Side-chain variants of a minibinder against a bacterial GAF domain-containing protein

The site on this bacterial GAF domain-containing protein posed a mixed chemical problem. Aliphatic and aromatic side chains lay among acidic and basic ones across its helices and loops, so a binder had to cover nonpolar surface while accommodating charges of both signs. Variants of a 65-residue minibinder were ranked against this site, each made from and compared with the current lead, the best design up to that step. All structures and effects on binding described here came from computational prediction, not from laboratory measurement.

Target sequence: MGRREDVQRINEEIAARFSKIEADISAAGSIAGLFEVLVDRIEREFSVPFVWLTLINRPNAAPLIEEVNASESLKGRLCVISSELCETMLPEGLQPVLANKDLQPFYKLMPSQRKYFVRSVAVVPFALGGQIIGTWNNGDADADRYTAQMDTALLSSLARRISAQLTQLAASKHVAPDHKQDNEQPGGLHG

Starting binder sequence: LTEEEERLVRIYKAIEEYRRRGGRISIRELARRHGLSESARRKALKNRRYDFEFFYHVFSLILNR

Modelled complex:
């Protein structure tokens, strides 16, 4: 029971659950589908009460913003911010930021109705073509849910998978050798 | 492992069994299976801090000693 082997096995099981979410992200065929899977899995697998997205208002984010806004399941979960605000909130680039103190700056990343209940937050940036394009955000009313000292390795790993899949989907205007292209996307995300 | 660390392992296992059974196990039976008091298990199931990120963090610290 108190053996080190039990602890190691438990951590391997937790990592495997994250890897399963990562695999689902890598299998997503559209930008909206990617974020729909992400939000659904995070809420279900980790029981996170507040999950939302932030996208940076830049020309290369416009298709992402449009796809997320068109999704019924993502309605009310998107906050669009300026590049300047993003740089202020994420000075360490792609490093996740966890906080349970001085949360006022983080309220600018939230859709307006949820900020009353958030006492801790995890802000997990992701990239398009190596440049930060947005964040996935978790919030909880429990201030001890996310602290600045917590390990971020699993969050960072998932963010890298999100970034890779977004970059691949955005590059899909390069016509791939023949895969069945019977699923056409509104808005031209798939070439 | 310290006594507190062993307690955290038992709490993790209790939460996982509860989740695996879809909540279809009494708190009394869960307490018996995992060697925790009924009140400790009731608290553990209500404590949102006890998530995968928390357990991964704590258990990684143990493994690095």

In the starting model, the binder's fourth helix lay along target residues including V7, I10, N11 and I14. Its first helix approached target D6, I10 and R17, and the loop before its fourth helix reached target D140, D144 and R145.

Step 1. The I62L variant was expected to be a weaker binder than the starting design. Binder I62, late in the fourth helix, had rested against target V7, whereas the leucine variant could not be placed reliably on the target. Because the two side chains are isomers, their shape may have mattered, but no dependable contacts were available to test that inference. The starting design remained the current lead.

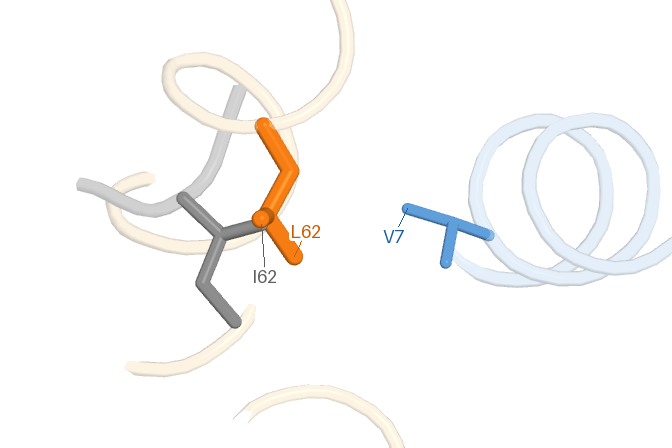
Binder edit I62L beside target V7, with the old side chain in gray, the new one in orange and the target in blue. In every panel, a dashed line is a polar contact in that particular model; the text follows the consensus of the predictions, so the two can differ.

Step 2. For D51E+R65S, the predicted effect was negative. Binder loop residue D51 had lain against target R145 and formed a salt bridge with it, while the backbone of the binder's terminal R65 had hydrogen-bonded to target R4. Glutamate preserved the negative charge and serine still offered a backbone, yet the variant's binding position was uncertain. Neither edit could be blamed individually, and both were dropped.

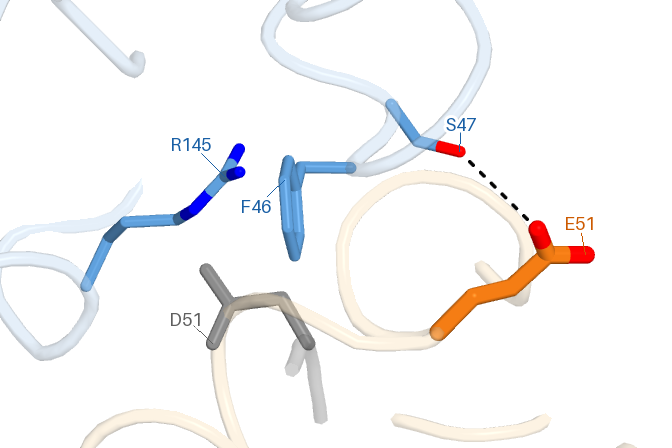
Binder edit D51E with target F46, S47 and R145.

Step 3. With F52P+N64Q, computed binding went up sharply. At the start of the fourth helix, binder F52 had contacted target I14, R17, E45 and F46, whereas proline sat against target F18 and F46. Binder N64 had only grazed target R4, and glutamine made no lasting contact. Nearby, binder Y50 gained contact with target F46 and a hydrogen bond from its own backbone to target R145, and binder F54 reached target M150, although binder R48 left target P49. Proline is well suited to the first turn of a helix and may have helped this segment settle, but its contribution was not isolated. Both edits were carried forward.

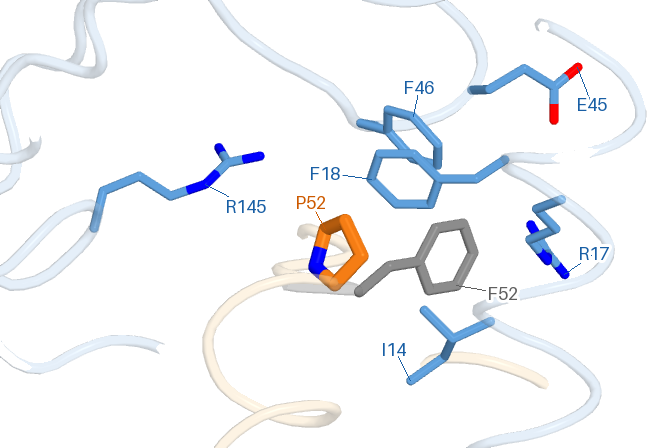
Binder edit F52P among target I14, R17, F18, E45, F46 and R145.

Step 4. F59L was far inferior to the current lead by the score. In the fourth helix, binder F59 had covered target V7 and I10, and with leucine no trustworthy bound arrangement emerged. The smaller side chain may have covered this patch less well while offering no polar interaction in exchange. Phenylalanine was retained.

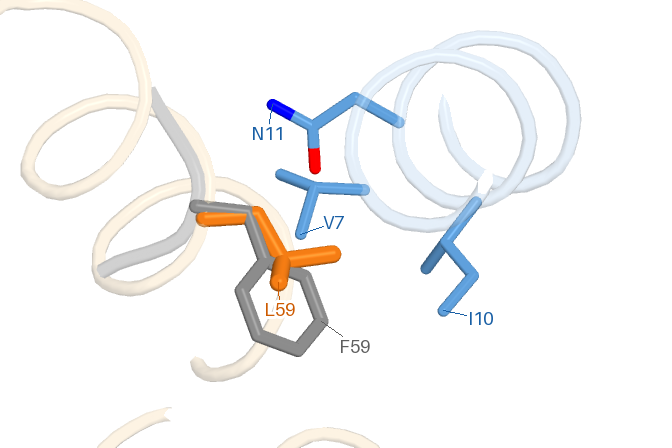
Binder edit F59L, overlaid on the earlier design's pose, with target V7, I10 and N11.

Step 5. The predicted effect of D51S was positive. Serine stayed against target R145 but gave up the aspartate's salt bridge. In the same loop, binder R48 gained a hydrogen bond to the backbone of target S47, a salt bridge with target D140 and contact with target D142. Binder Y50 lost its interactions with target F46 and R145, and binder P52 left target F18. A small neutral residue plausibly suited this largely acidic stretch of the target better than a carboxylate, a reading also compatible with step 2. The variant became the current lead.

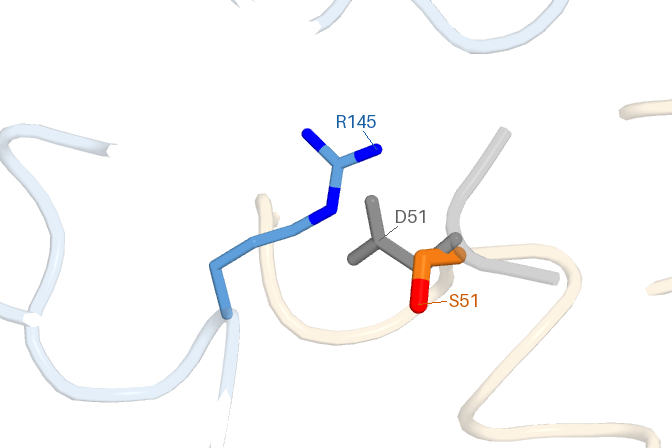
Binder edit D51S next to target R145.

Step 6. R20K+R41A+E53W was expected to be a much stronger binder. Binder E53, in the fourth helix, had only brushed target F18, R145 and Y146, whereas tryptophan nestled among target F18, F46, V48, Y146 and L155. In the first helix, R20K removed a marginal contact with target E13, and in the third, neither R41 nor A41 engaged the target consistently. The backbone of binder R48 gained a hydrogen bond to target R145, while binder Y12 lost one to target E13. Replacing a charge with a large ring at a hydrophobic pocket was the likeliest explanation, although the edits were not tested separately. All three were carried forward.

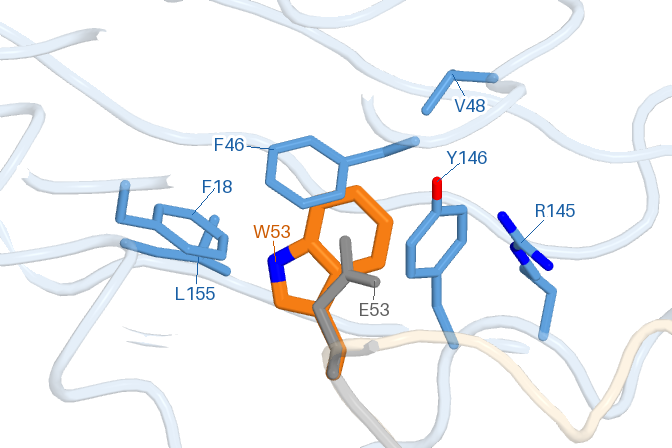
Binder edit E53W among target F18, F46, V48, R145, Y146 and L155.

Step 7. Y12Q left computed binding about level. Binder Y12, in the first helix, had touched target I10 and I14, and glutamine kept only I10. Meanwhile, binder K13 settled against target D6, and binder R19 gained contact with target R17 and a salt bridge with target E45. These additions may have offset the loss of the ring. The edit was not kept.

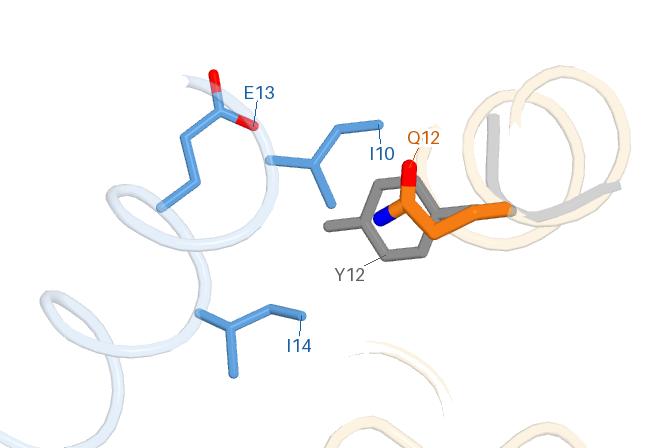
Binder edit Y12Q with target I10, E13 and I14.

Step 8. The predicted effect of F59N was roughly neutral. Asparagine preserved the contact with target V7, lost target I10, and instead touched and hydrogen-bonded to target N11. Binder V9 picked up target I10, binder Y12 hydrogen-bonded to target E13, and binder R48 leaned on target R145. The amide's hydrogen bond, which leucine could not make, may explain the contrast with step 4, although the current lead had also changed in between. Binder F59 stayed.

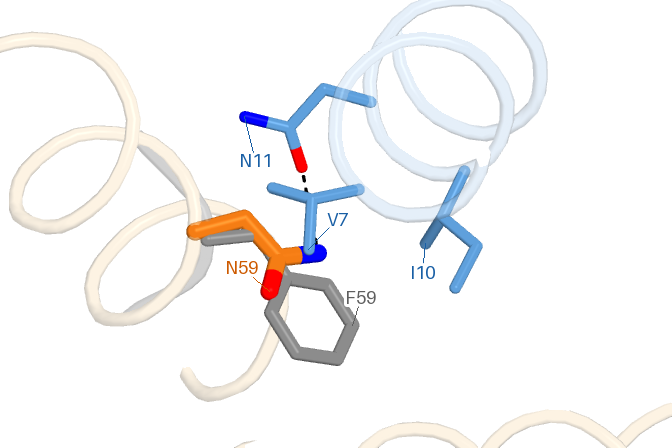
Binder edit F59N beside target V7, I10 and N11.

Step 9. K13M was comparable to the current lead by the score. In the first helix, binder K13 had formed a salt bridge with target D6 while lying near the like charge of target R9. Methionine lay against target D6 and I10, and binder R19 gained contact with target R17. Removing an attraction and a repulsion together probably left little net difference, and the edit was set aside.

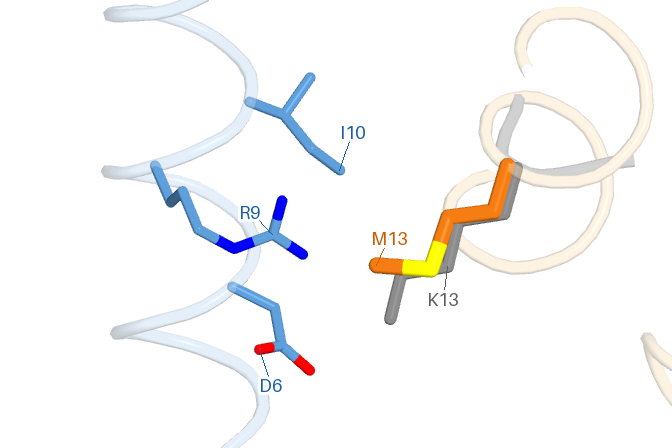
Binder edit K13M with target D6, R9 and I10.

Step 10. The Y56W variant was expected to bind about as well as the current lead. Binder Y56, midway along the fourth helix, had contacted target N11, I14 and L154, and its backbone had hydrogen-bonded to N11. Tryptophan lacked that bond but kept the packing, extended it to target A15 and D151, and hydrogen-bonded to D151. Binder Y12 also gained a hydrogen bond to target E13. Tyrosine apparently covered the useful surface already, and it was retained.

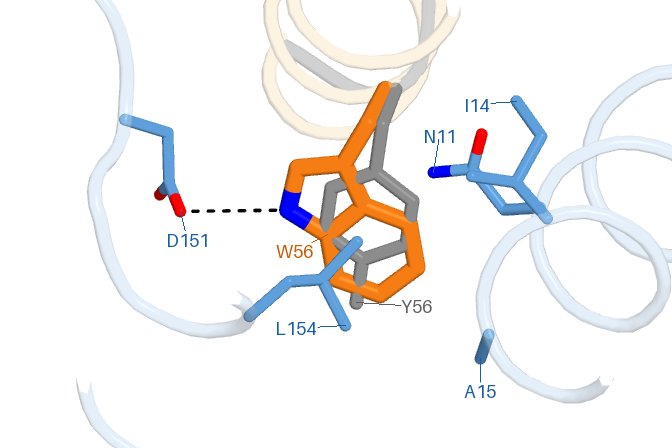
Binder edit Y56W among target N11, I14, A15, D151 and L154.

Step 11. Computed binding hardly moved with R49K. Arginine and lysine at this binder loop position both rested on target D144, and binder R19 gained contact with target R17 and a salt bridge with target E45. Either long, positive side chain seemed adequate beside the acidic target loop. The current lead was unchanged.

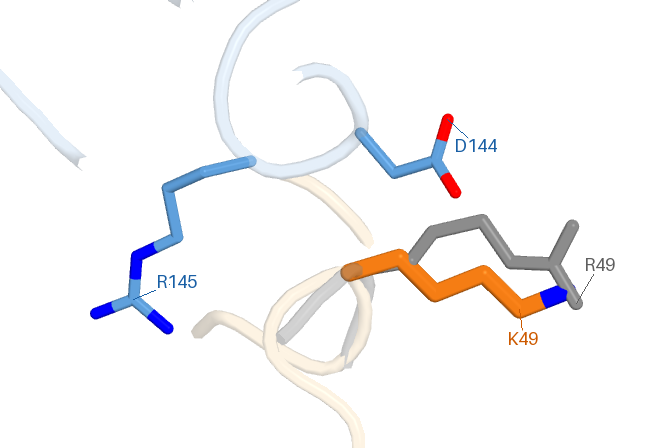
Binder edit R49K next to target D144 and R145.

Step 12. E6M had no appreciable predicted effect. Binder E6, early in the first helix, had lain against target R3, whereas methionine found no stable partner on the target. This peripheral contact therefore appeared to contribute little, despite the opposite charges. The edit was not carried forward.

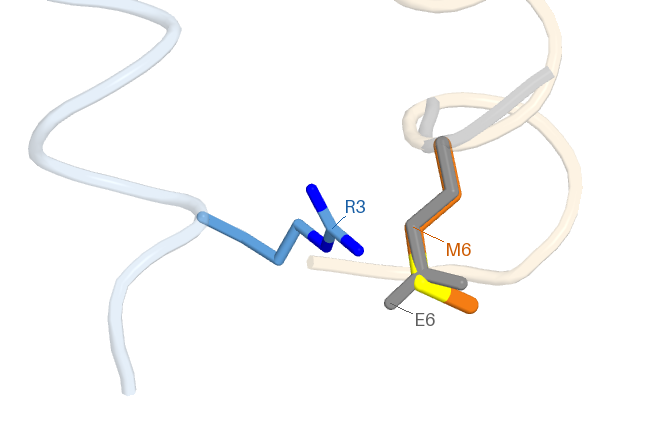
Binder edit E6M beside target R3.

Step 13. By the score, W53F+Y56W was on a par with the current lead. Phenylalanine at binder position 53 kept target F18, Y146 and L155 but no longer reached target F46 or V48. Binder W56 repeated the contacts of step 10, including the hydrogen bond to target D151. Since Y56W alone had been neutral, the smaller ring probably sufficed in the pocket, though compensation between the edits remained possible. Neither was kept.

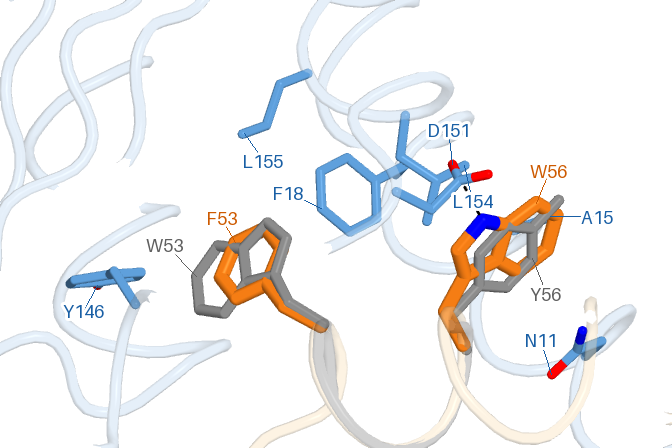
Binder edits W53F+Y56W with target N11, A15, F18, Y146, D151, L154 and L155.

Step 14. V9I was expected to make the binder neither stronger nor weaker. Binder V9, in the first helix, had only skimmed target V7 and I10. The larger isoleucine made firmer contact with target V7 and reached target R3, and binder R19 met target R17. However, binder L1 lost target V7, suggesting that one nonpolar contact had merely replaced another. Valine was retained.

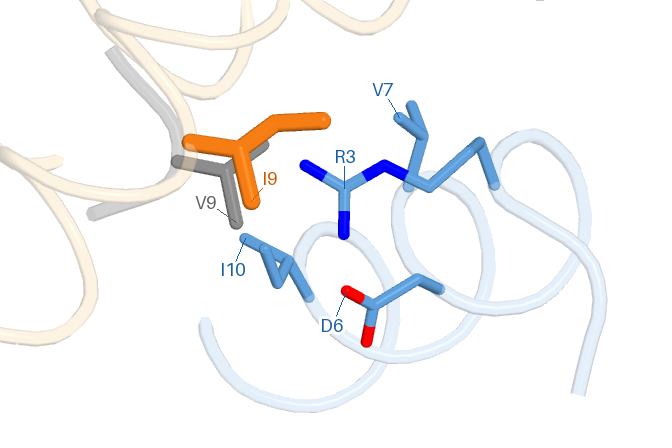
Binder edit V9I among target R3, D6, V7 and I10.

Step 15. Computed binding went down steeply with R19G+R48V+I62Q. Valine at binder position 48 touched target D142 and R145 and kept the backbone hydrogen bond to R145, but lacked arginine's bonds to target S47 and D140. Glycine removed the like-charge pairing of binder R19 with target R17 and may have loosened the first helix. Binder Q62 only grazed target R4 and V7, without the hydrogen bond that the I62 backbone had made to R4. Binder E16 lost its salt bridge with target R17 and approached the like charge of target E13. Binder S51 and W53 lost target R145 and V48, respectively, while binder V9 gained target I10. The disruption was widespread and could not be assigned to one edit, and all three were discarded.

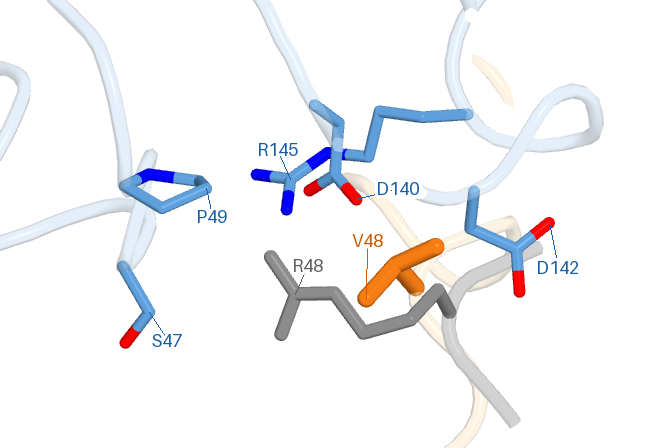
Binder edit R48V with target S47, P49, D140, D142 and R145.

Step 16. For R48K+S60Q, the predicted effect was strongly negative. Lysine preserved the charge of binder R48 but made only glancing contact with target D140 and R145, losing the D140 salt bridge, the D142 contact and the hydrogen bonds to target S47 and R145. In the fourth helix, binder Q60 hydrogen-bonded to target N11 as serine had. The contacts thus pointed to the loss of arginine's guanidinium group, which can bridge several acceptors at once, although a cost from the bulkier glutamine was not excluded. Neither edit was adopted.

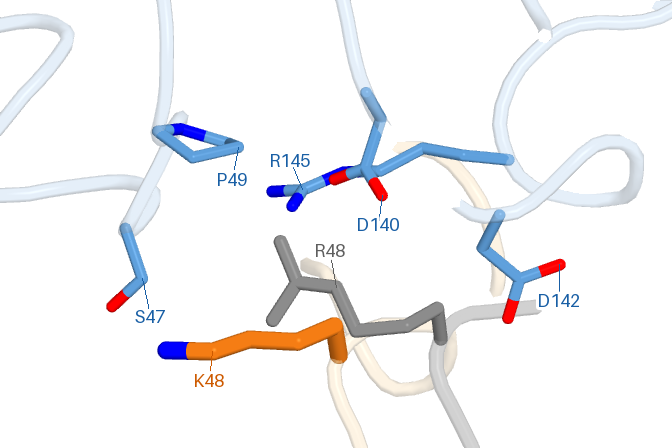
Binder edit R48K with target S47, P49, D140, D142 and R145.

The best design overall was that of step 6, which carried R20K+R41A+D51S+F52P+E53W+N64Q. It was expected to be a much stronger binder than the starting design, and its interface was modelled with confidence.

Final binder sequence: LTEEEERLVRIYKAIEEYRKRGGRISIRELARRHGLSESAARKALKNRRYSPWFFYHVFSLILQR

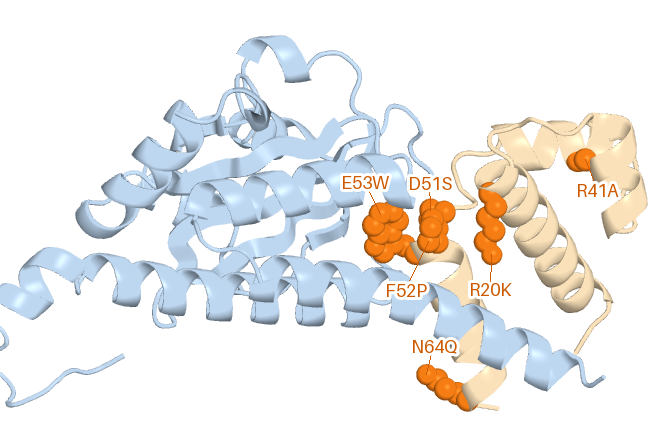
The whole final complex, with the target in pale blue, the binder in pale orange and side chains that differ from the start as orange spheres.

Overall, the predictions favored an interface carried by the binder's fourth helix and the loop before it. They favored an aromatic ring at binder position 53, facing target F18, Y146 and L155, with proline at binder position 52 and a small neutral serine at 51. At binder position 48, they favored arginine reaching target D140 and the S47 backbone. Of these preferences, only that for serine rested on an isolated edit. Binder position 56 accepted tyrosine or tryptophan, and position 59 accepted phenylalanine over target V7 and I10 or asparagine bonded to target N11. Single edits at binder positions 6, 9, 12, 13 and 49 made little computed difference. The predictions disfavored leucine at binder positions 59 and 62 and aspartate at 51. On the less direct evidence of combined edits, they also disfavored glutamate at 51 or 53 and valine or lysine at 48.